Interviewer: What is the starting design, and how does it sit on its target? Here are the sequences.

Translation initiation factor IF-3 from Paenibacillus, possibly a single domain: MALMMNDKIKAAEVELLDLEGQNLGYLATKKALQLAREQQADLVCINIMSSPPQCQLIARGKAKQVVQPKSSAPKKEKEIRLTPTIEQHDYDTKLKQCEKLLQSGHPVALVIKLSGKQGPQAKALLEQVIIDLKAYGKAATGIQLSGKQAAVTILPS

The starting 91-residue minibinder: SEEEEKEFFEFIEQSTFTLLEDPENPSIVIKHKGYVYEIEAKDISKEAWELLVKMVRIINEHPDKAKEELKKELSEEELMYLYQFQYNLTN

This is the structural model for those sequences.
Amino acid sequence: MALMMNDKIKAAEVELLDLEGQNLGYLATKKALQLAREQQADLVCINIMSSPPQCQLIARGKAKQVVQPKSSAPKKEKEIRLTPTIEQHDYDTKLKQCEKLLQSGHPVALVIKLSGKQGPQAKALLEQVIIDLKAYGKAATGIQLSGKQAAVTILPS
Amino acid sequence: SEEEEKEFFEFIEQSTFTLLEDPENPSIVIKHKGYVYEIEAKDISKEAWELLVKMVRIINEHPDKAKEELKKELSEEELMYLYQFQYNLTN
């Protein structure tokens, strides 16, 4: 983990949280570093986009456990392949597979491999799939067309 | 550091970025090595969001030279934030 901490902190001031999370207000960075040394702690930036950056005293050796981005865990996508000429029965089967994956929390990558002049047909098919899956998820990408495939990713709702 | 920079630009090259401009909740969707990350504007500061949007627009406008354009258009401070953001996102 790459951490903005201790001597890597270039801002002149920080908003300081102590070891217990109590906000001590704004201090010169040099003073905050002195407090960290006195308490055998590291000075770790937990929000570097604020001005001054928000930093916290962390028990030495524990900084990696504290600084994490506030984001959901990434989700493994599952691929479902279609053909541009898919028949209705196979289409319905693929839709049900997509529905189950979305209900289980997986993003679904819908991929159509192209040959020849099938791009417009493939795009229209993916547009229809997005409509038919609207109750289960949202398109998280535009429909991606290349010379070799059309694709879209659907996120669970 | 040079390792952070290398990891960041490898991540950029191996990912796709989509800006979802939902007026109620804009977000950025990142696909990387079969994983999907969603960064919602409401979950980060305005300044961080604007920087991420700027990054995504540069990447998408310059797919063959994203590294060069990002280093040209962003300050060292902005790049260091993005290096840390990417590291924290994927670790």

Designer: It has no reliable placement on the target. Every structure and outcome here is a computed prediction and may not reflect real binding.

Interviewer: Is the binder with Lys33Val + Val36Glu predicted to bind worse than the starting baseline?

Designer: Yes, worse. A loop loses a positive charge and the third strand gains a negative one. Neither version settles on the target, so contacts cannot explain it.

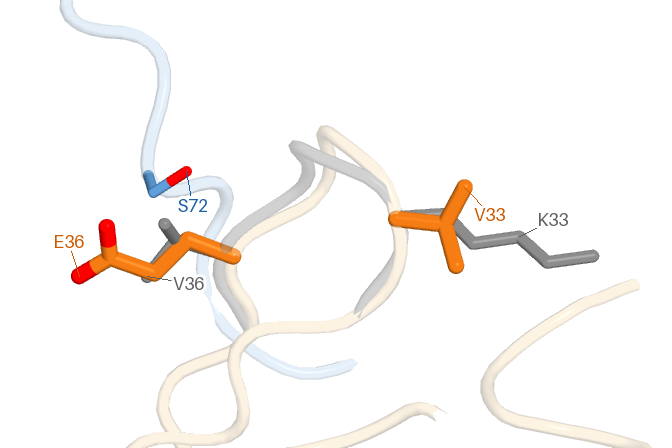
Val36Glu and Lys33Val near target Ser72, with the old binder overlaid on the new pose, old side chains gray, new ones orange and target residues blue. Each close-up shows one of several predicted models, with close polar atoms joined by dashes; the text counts only contacts that most of the models share.

Interviewer: My colleague expects Lys31Tyr + Tyr81Trp to weaken binding. Do the predictions agree?

Designer: They do. These put larger aromatic groups on the second strand and fourth helix, but the placement stays uncertain and the cause is unclear.

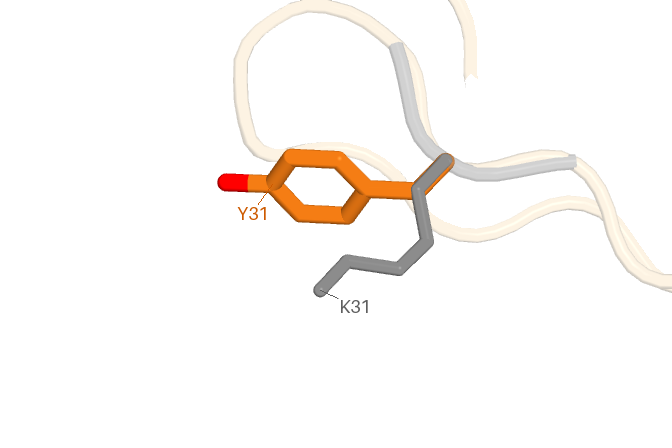
Lys31Tyr, with the old binder overlaid on the new pose and no target residue near enough to draw.

Interviewer: Can Glu47Lys + Ala48Asn out-bind the baseline?

Designer: No, the prediction is a tie. Reversing a charge and adding an amide on the second helix still gives no dependable pose.

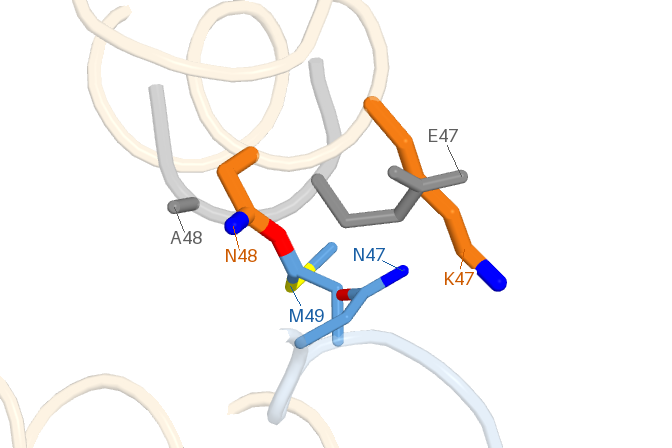
Glu47Lys and Ala48Asn with target Asn47 and Met49.

Interviewer: Is Glu4Gln + Val29Asn worse at binding?

Designer: Yes, it is predicted to be. The first helix loses a charge and the second strand a hydrophobic side chain. Asparagine suits strands less well than valine, which may matter, but there is no trustworthy interface to examine. The start remains the baseline.

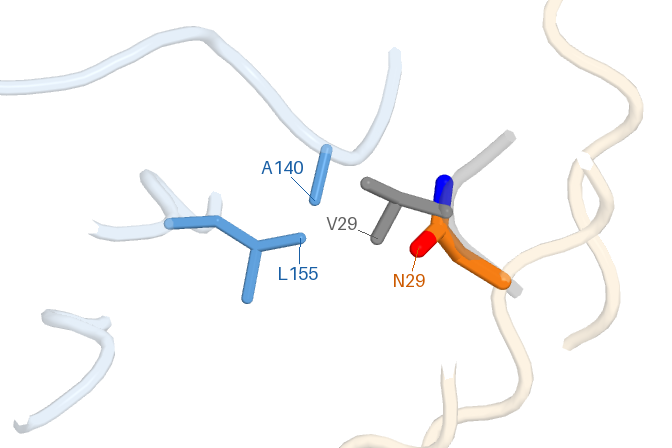
Val29Asn with target Ala140 and Leu155.

Interviewer: My colleague thinks Tyr35Trp + Asn88Leu binds more poorly. Your opinion?

Designer: No, it is predicted to bind more strongly, and a defined pose appears. Trp35, on the third strand, lies against target Pro74, Lys75 and Lys76. Leu88, on the fourth helix, meets target Leu3 and Val67. A broad ring suits proline and the carbon stems of lysines, while leucine suits a greasy patch better than asparagine does. Either or both could be responsible, and both enter the baseline.

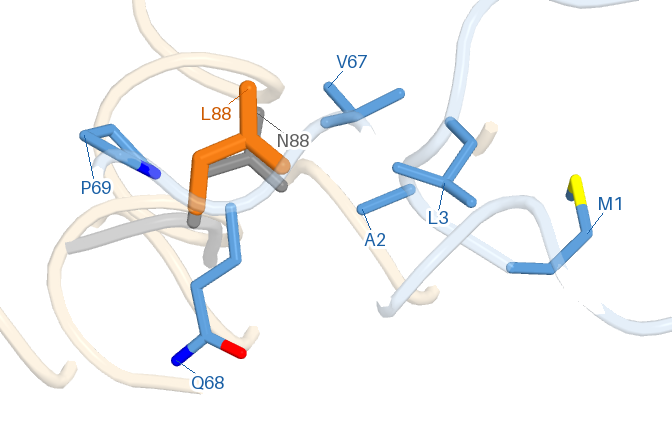
Asn88Leu with target Met1, Ala2, Leu3, Val67, Gln68 and Pro69.

Interviewer: Can Glu4Met + Glu47Asp beat that?

Designer: No, it ties in the model. Glu4 rests on target Met1 and Ala2, and Glu47 grazes target Met49. Neither replacement keeps a stable contact, so those touches seem dispensable.

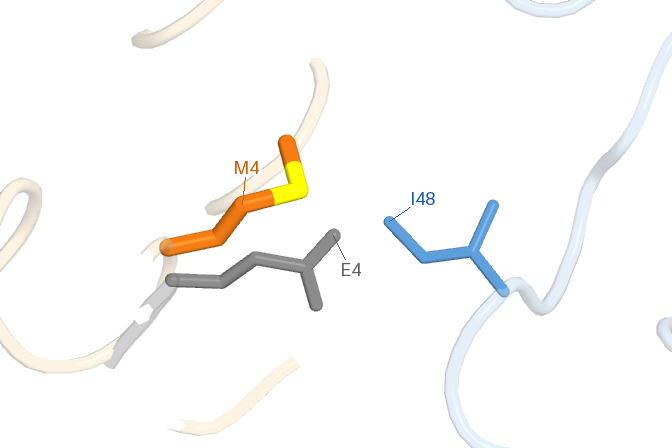
Glu4Met and target Ile48, with the old binder overlaid on the new pose.

Interviewer: Does Val29Trp + Val36Trp bind worse than the baseline?

Designer: No, predicted binding is far better. Val29 sits against target Ala140 and Leu155, whereas Trp29 covers Pro107, Leu155 and Pro156. On the third strand, Trp36 keeps valine's backbone hydrogen bond with target Lys75 and its packing on Glu77, Pro107 and Leu155. It also reaches Thr153 and hydrogen-bonds to Glu77. The large rings probably cover this nonpolar surface more fully, though their contributions cannot be separated.

The pose also moves. Binder Thr18 gains target Leu155, and binder Gly34 trades a backbone hydrogen bond with Glu77 for one to Lys76. Binder Leu20 leaves target Ala140, and binder Lys31 loses its hydrogen bond to Thr153. This becomes the baseline.

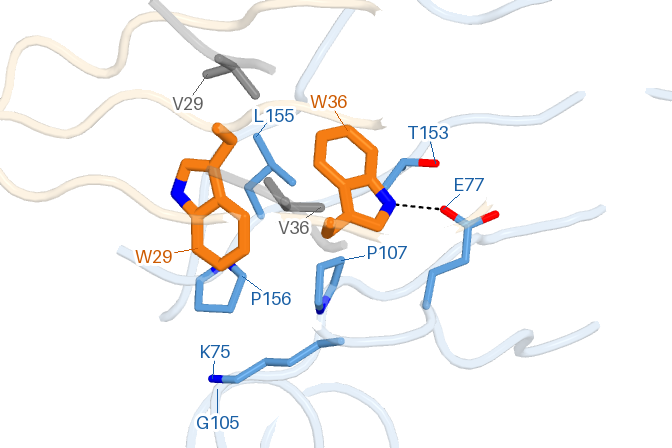
Val36Trp and Val29Trp with target Lys75, Glu77, Pro107, Thr153, Leu155 and Pro156.

Interviewer: My colleague suspects Glu4Met + Tyr81Leu lowers affinity. Does it?

Designer: No, predicted affinity is comparable. Position 4 loses target Met1, position 81 loses target Ile48, and the pose shifts. Neither contact appears essential.

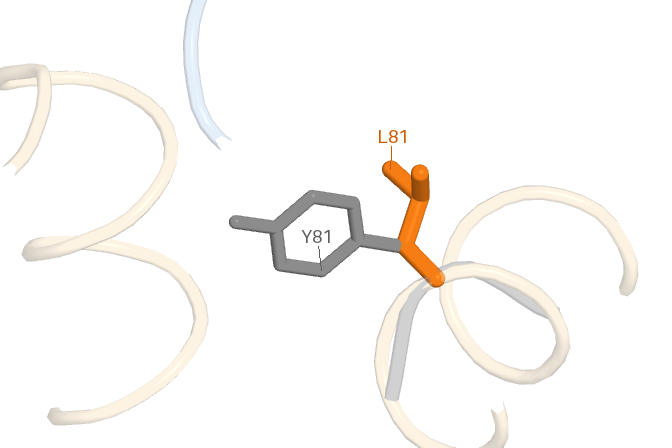
Tyr81Leu, with the old binder overlaid on the new pose and no target residue close enough to show.

Interviewer: Can Glu47Gln + Met80His out-bind the baseline?

Designer: No, the model puts them level. Glu47 brushes target Asn47 and Met49, and Gln47 only Asn47. Position 80, on the fourth helix, has no lasting contact either way, so little changes at the interface.

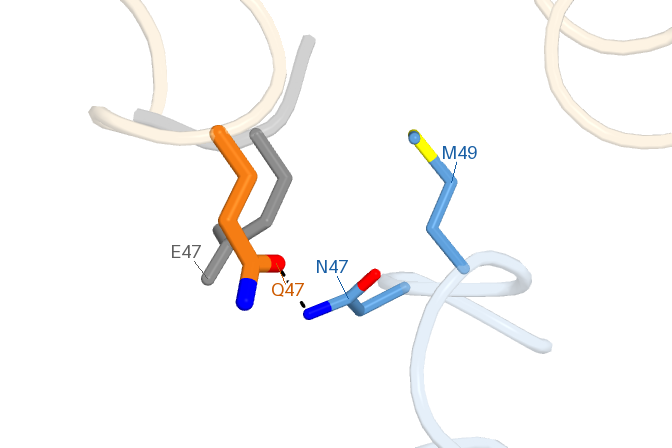
Glu47Gln with target Asn47 and Met49.

Interviewer: Is Tyr37Lys + Tyr87Ala a weaker binder?

Designer: Yes, by prediction. Lys37 still touches target Pro74 from the third strand, but it replaces a flat ring with a flexible positive charge near a lysine-rich target loop, which may fit poorly. Ala87 loses tyrosine's light touch on target Met1. Binder Glu4 also leaves Met1, while binder Glu38 gains a backbone hydrogen bond to target Ser72. Either mutation could be the cause.

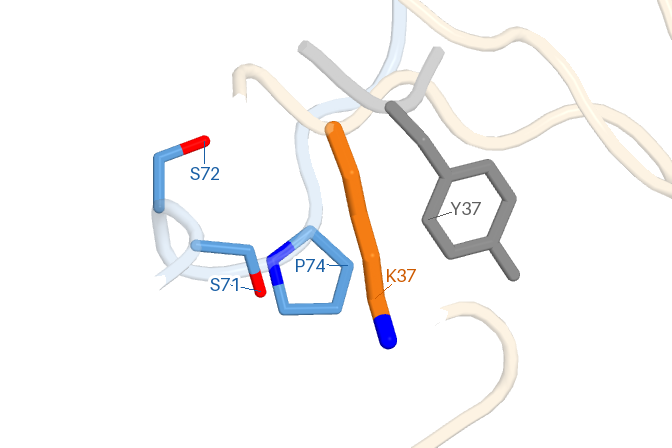
Tyr37Lys with target Ser71, Ser72 and Pro74.

Interviewer: My colleague expects poorer binding from Glu77Tyr + Leu88Ile. Do you?

Designer: No, I expect comparable binding from the prediction. Binder position 77, on the fourth helix, skims target Ile48 and, as tyrosine, Ala11 too. In this baseline Leu88 only grazes target Leu3 and Gln68, while Ile88 packs against those, Val67 and Pro69. Binder Met80 and Gln84 also pick up target Met4. The contacts don't explain why this brings no gain.

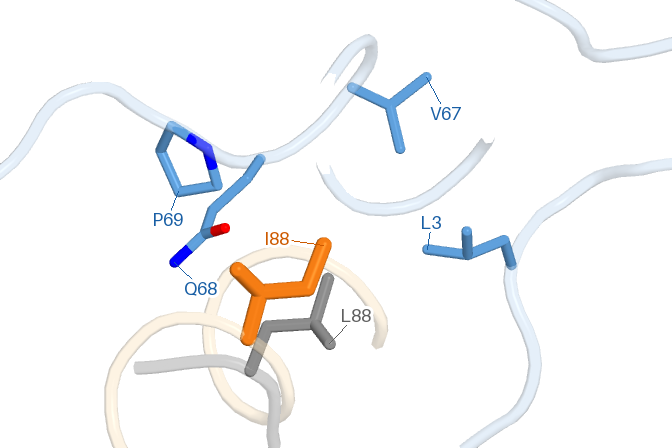
Leu88Ile with target Leu3, Val67, Gln68 and Pro69.

Interviewer: Can Leu20Arg + Lys33Glu outdo the baseline?

Designer: No, its predicted binding falls far short. Leu20, on the first strand, packs against target Leu155. Arg20 instead lies against Lys138 and hydrogen-bonds to the Pro156 backbone. Position 33 just brushes target Lys76 with either charge. Binder Trp29 also loses target Pro107, and binder Gly34 its bond to Lys76. A charge may disrupt the hydrophobic cluster, especially beside a lysine, but Lys33Glu could contribute too.

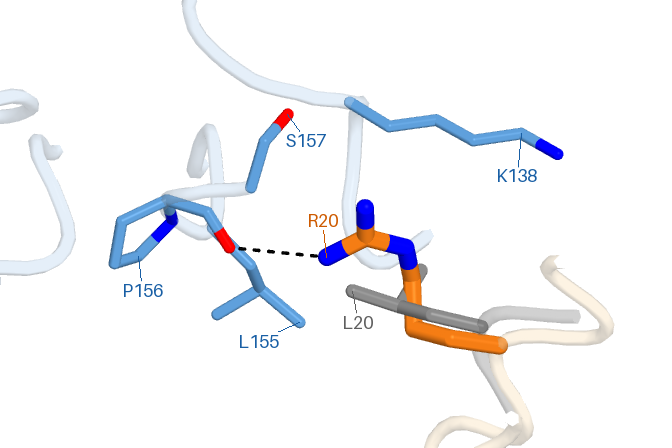
Leu20Arg with target Lys138, Leu155, Pro156 and Ser157.

Interviewer: Is Glu78Lys + Phe85Trp worse at binding?

Designer: No, they are modelled as comparable. On the fourth helix, position 78 lets go of target Met49, and position 85 swaps packing on Pro69 for glancing contact with Ile48 and Met49. Binder Gln84 gains target Met4 and binder Tyr87 hydrogen-bonds to the Met1 backbone, perhaps compensating.

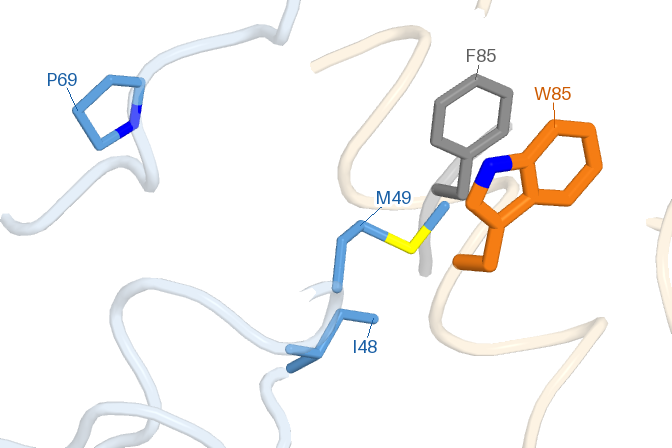
Phe85Trp with target Ile48, Met49 and Pro69.

Interviewer: My colleague thinks Trp35Met + Glu78Ile weakens binding. Is that so?

Designer: No, the prediction is much the same. Met35 covers target Pro74, Lys75 and Lys76 as tryptophan does, and Ile78 keeps target Met49, although binder Gly34 loses its bond to Lys76. A long nonpolar side chain may be enough at 35.

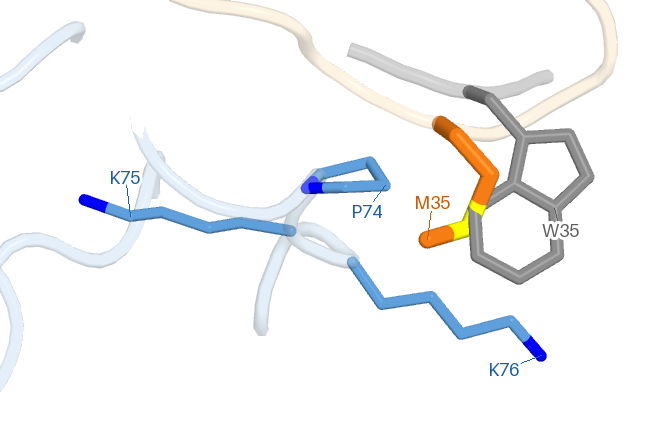
Trp35Met with target Pro74, Lys75 and Lys76.

Interviewer: Can Tyr37Phe + Leu88Phe out-bind the baseline?

Designer: No, it is a predicted tie. Phe37 stays on target Pro74, suggesting the hydroxyl is unnecessary. Phe88 extends leucine's light contacts into packing on target Leu3, Lys64, Val67, Gln68 and Pro69, and binder Glu4 hydrogen-bonds to the target's Ala2 backbone. The site seems to accept several hydrophobic shapes.

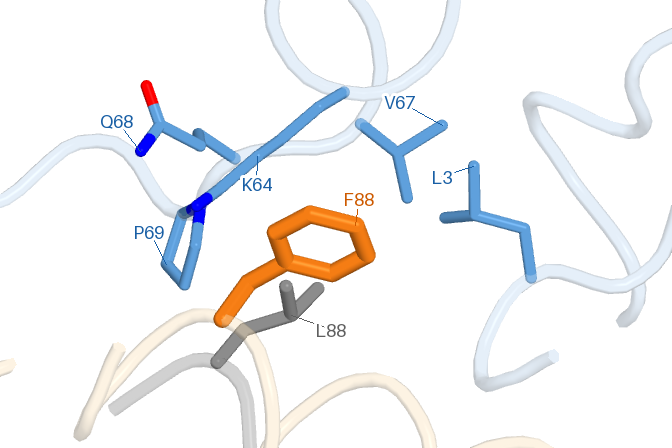
Leu88Phe with target Leu3, Lys64, Val67, Gln68 and Pro69.

Interviewer: Does Glu38Asp + Glu47Phe bind worse?

Designer: No, computed binding is similar. On the third strand, Glu38 grazes target Ser72, and the shorter acid grazes Ser72 and Lys75. Phe47 loses the faint contacts with target Asn47 and Met49. Binder Glu4 gains target Ala2 and binder Trp29 gains Lys75, with no evident benefit. The baseline stays.

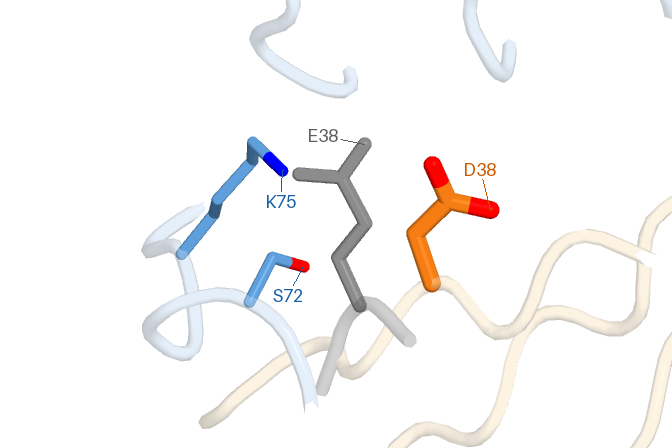
Glu38Asp with target Ser72 and Lys75.

Interviewer: My colleague believes Glu38Arg + Ala48Gln binds more poorly. What is your view?

Designer: It is predicted to bind more strongly. Where Glu38 only skims target Ser72, Arg38 hydrogen-bonds to the backbone of Pro156, near the target's chain end. Arginine has reach and hydrogen-bond donors that the acids lack, which plausibly helps. Gln48 brushes target Met49, where alanine has no stable contact. Binder Glu4 exchanges target Met1 for Ala2 and a salt bridge with Lys8, binder Met80 gains target Met4, and binder Tyr81 leaves Ile48. The gain belongs to the pair, and both are kept.

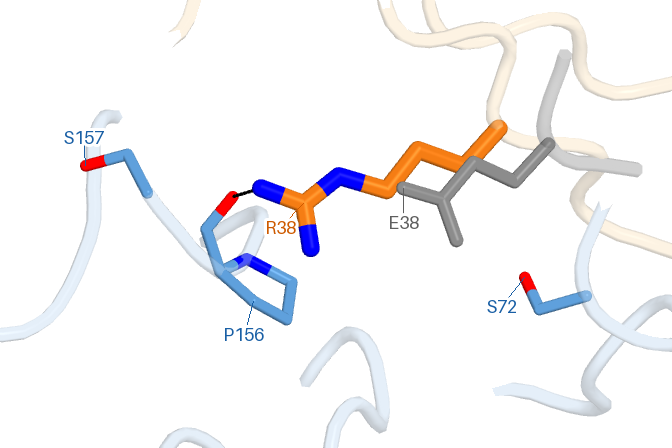
Glu38Arg with target Ser72, Pro156 and Ser157.

Interviewer: Which design is best overall?

Designer: That one, carrying Val29Trp + Tyr35Trp + Val36Trp + Glu38Arg + Ala48Gln + Asn88Leu. It is predicted to bind far better than the start, with a confidently modelled interface.

Its sequence is: SEEEEKEFFEFIEQSTFTLLEDPENPSIWIKHKGWWYRIEAKDISKEQWELLVKMVRIINEHPDKAKEELKKELSEEELMYLYQFQYLLTN

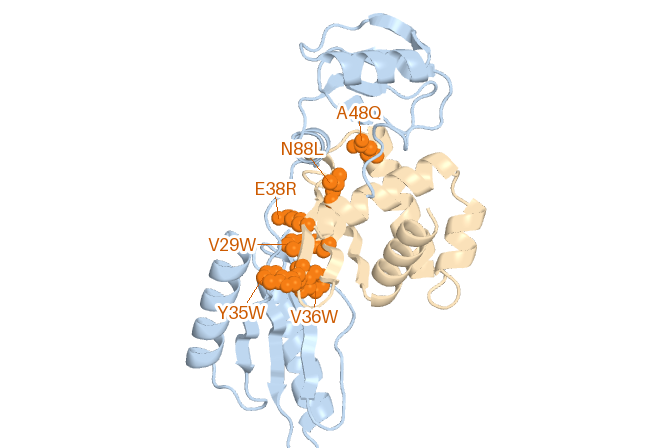
The whole final complex, with the target pale blue, the binder pale orange and side chains that differ from the start as orange spheres.

Interviewer: So what does this target want from a binder?

Designer: The predictions favor large aromatics at binder positions 29 and 36, over the target's Pro107, Leu155 and Pro156 patch, with Trp36 also hydrogen-bonding to target Glu77 and the Lys75 backbone. Beside them, they favor tryptophan or methionine at 35, tyrosine or phenylalanine at 37 against target Pro74, and arginine at 38 reaching the Pro156 backbone. At a second patch, around target Leu3 and Val67, position 88 accepts leucine, isoleucine or phenylalanine. Binder position 47 tolerates varied chemistry.

They favor keeping Leu20, and avoiding arginine there, asparagine at 29, glutamate at 36 and lysine at 37. Each of those comes paired with another mutation, so these warnings are inferences, but together they suggest keeping the strands' hydrophobic contact surface intact and placing charges at its edge.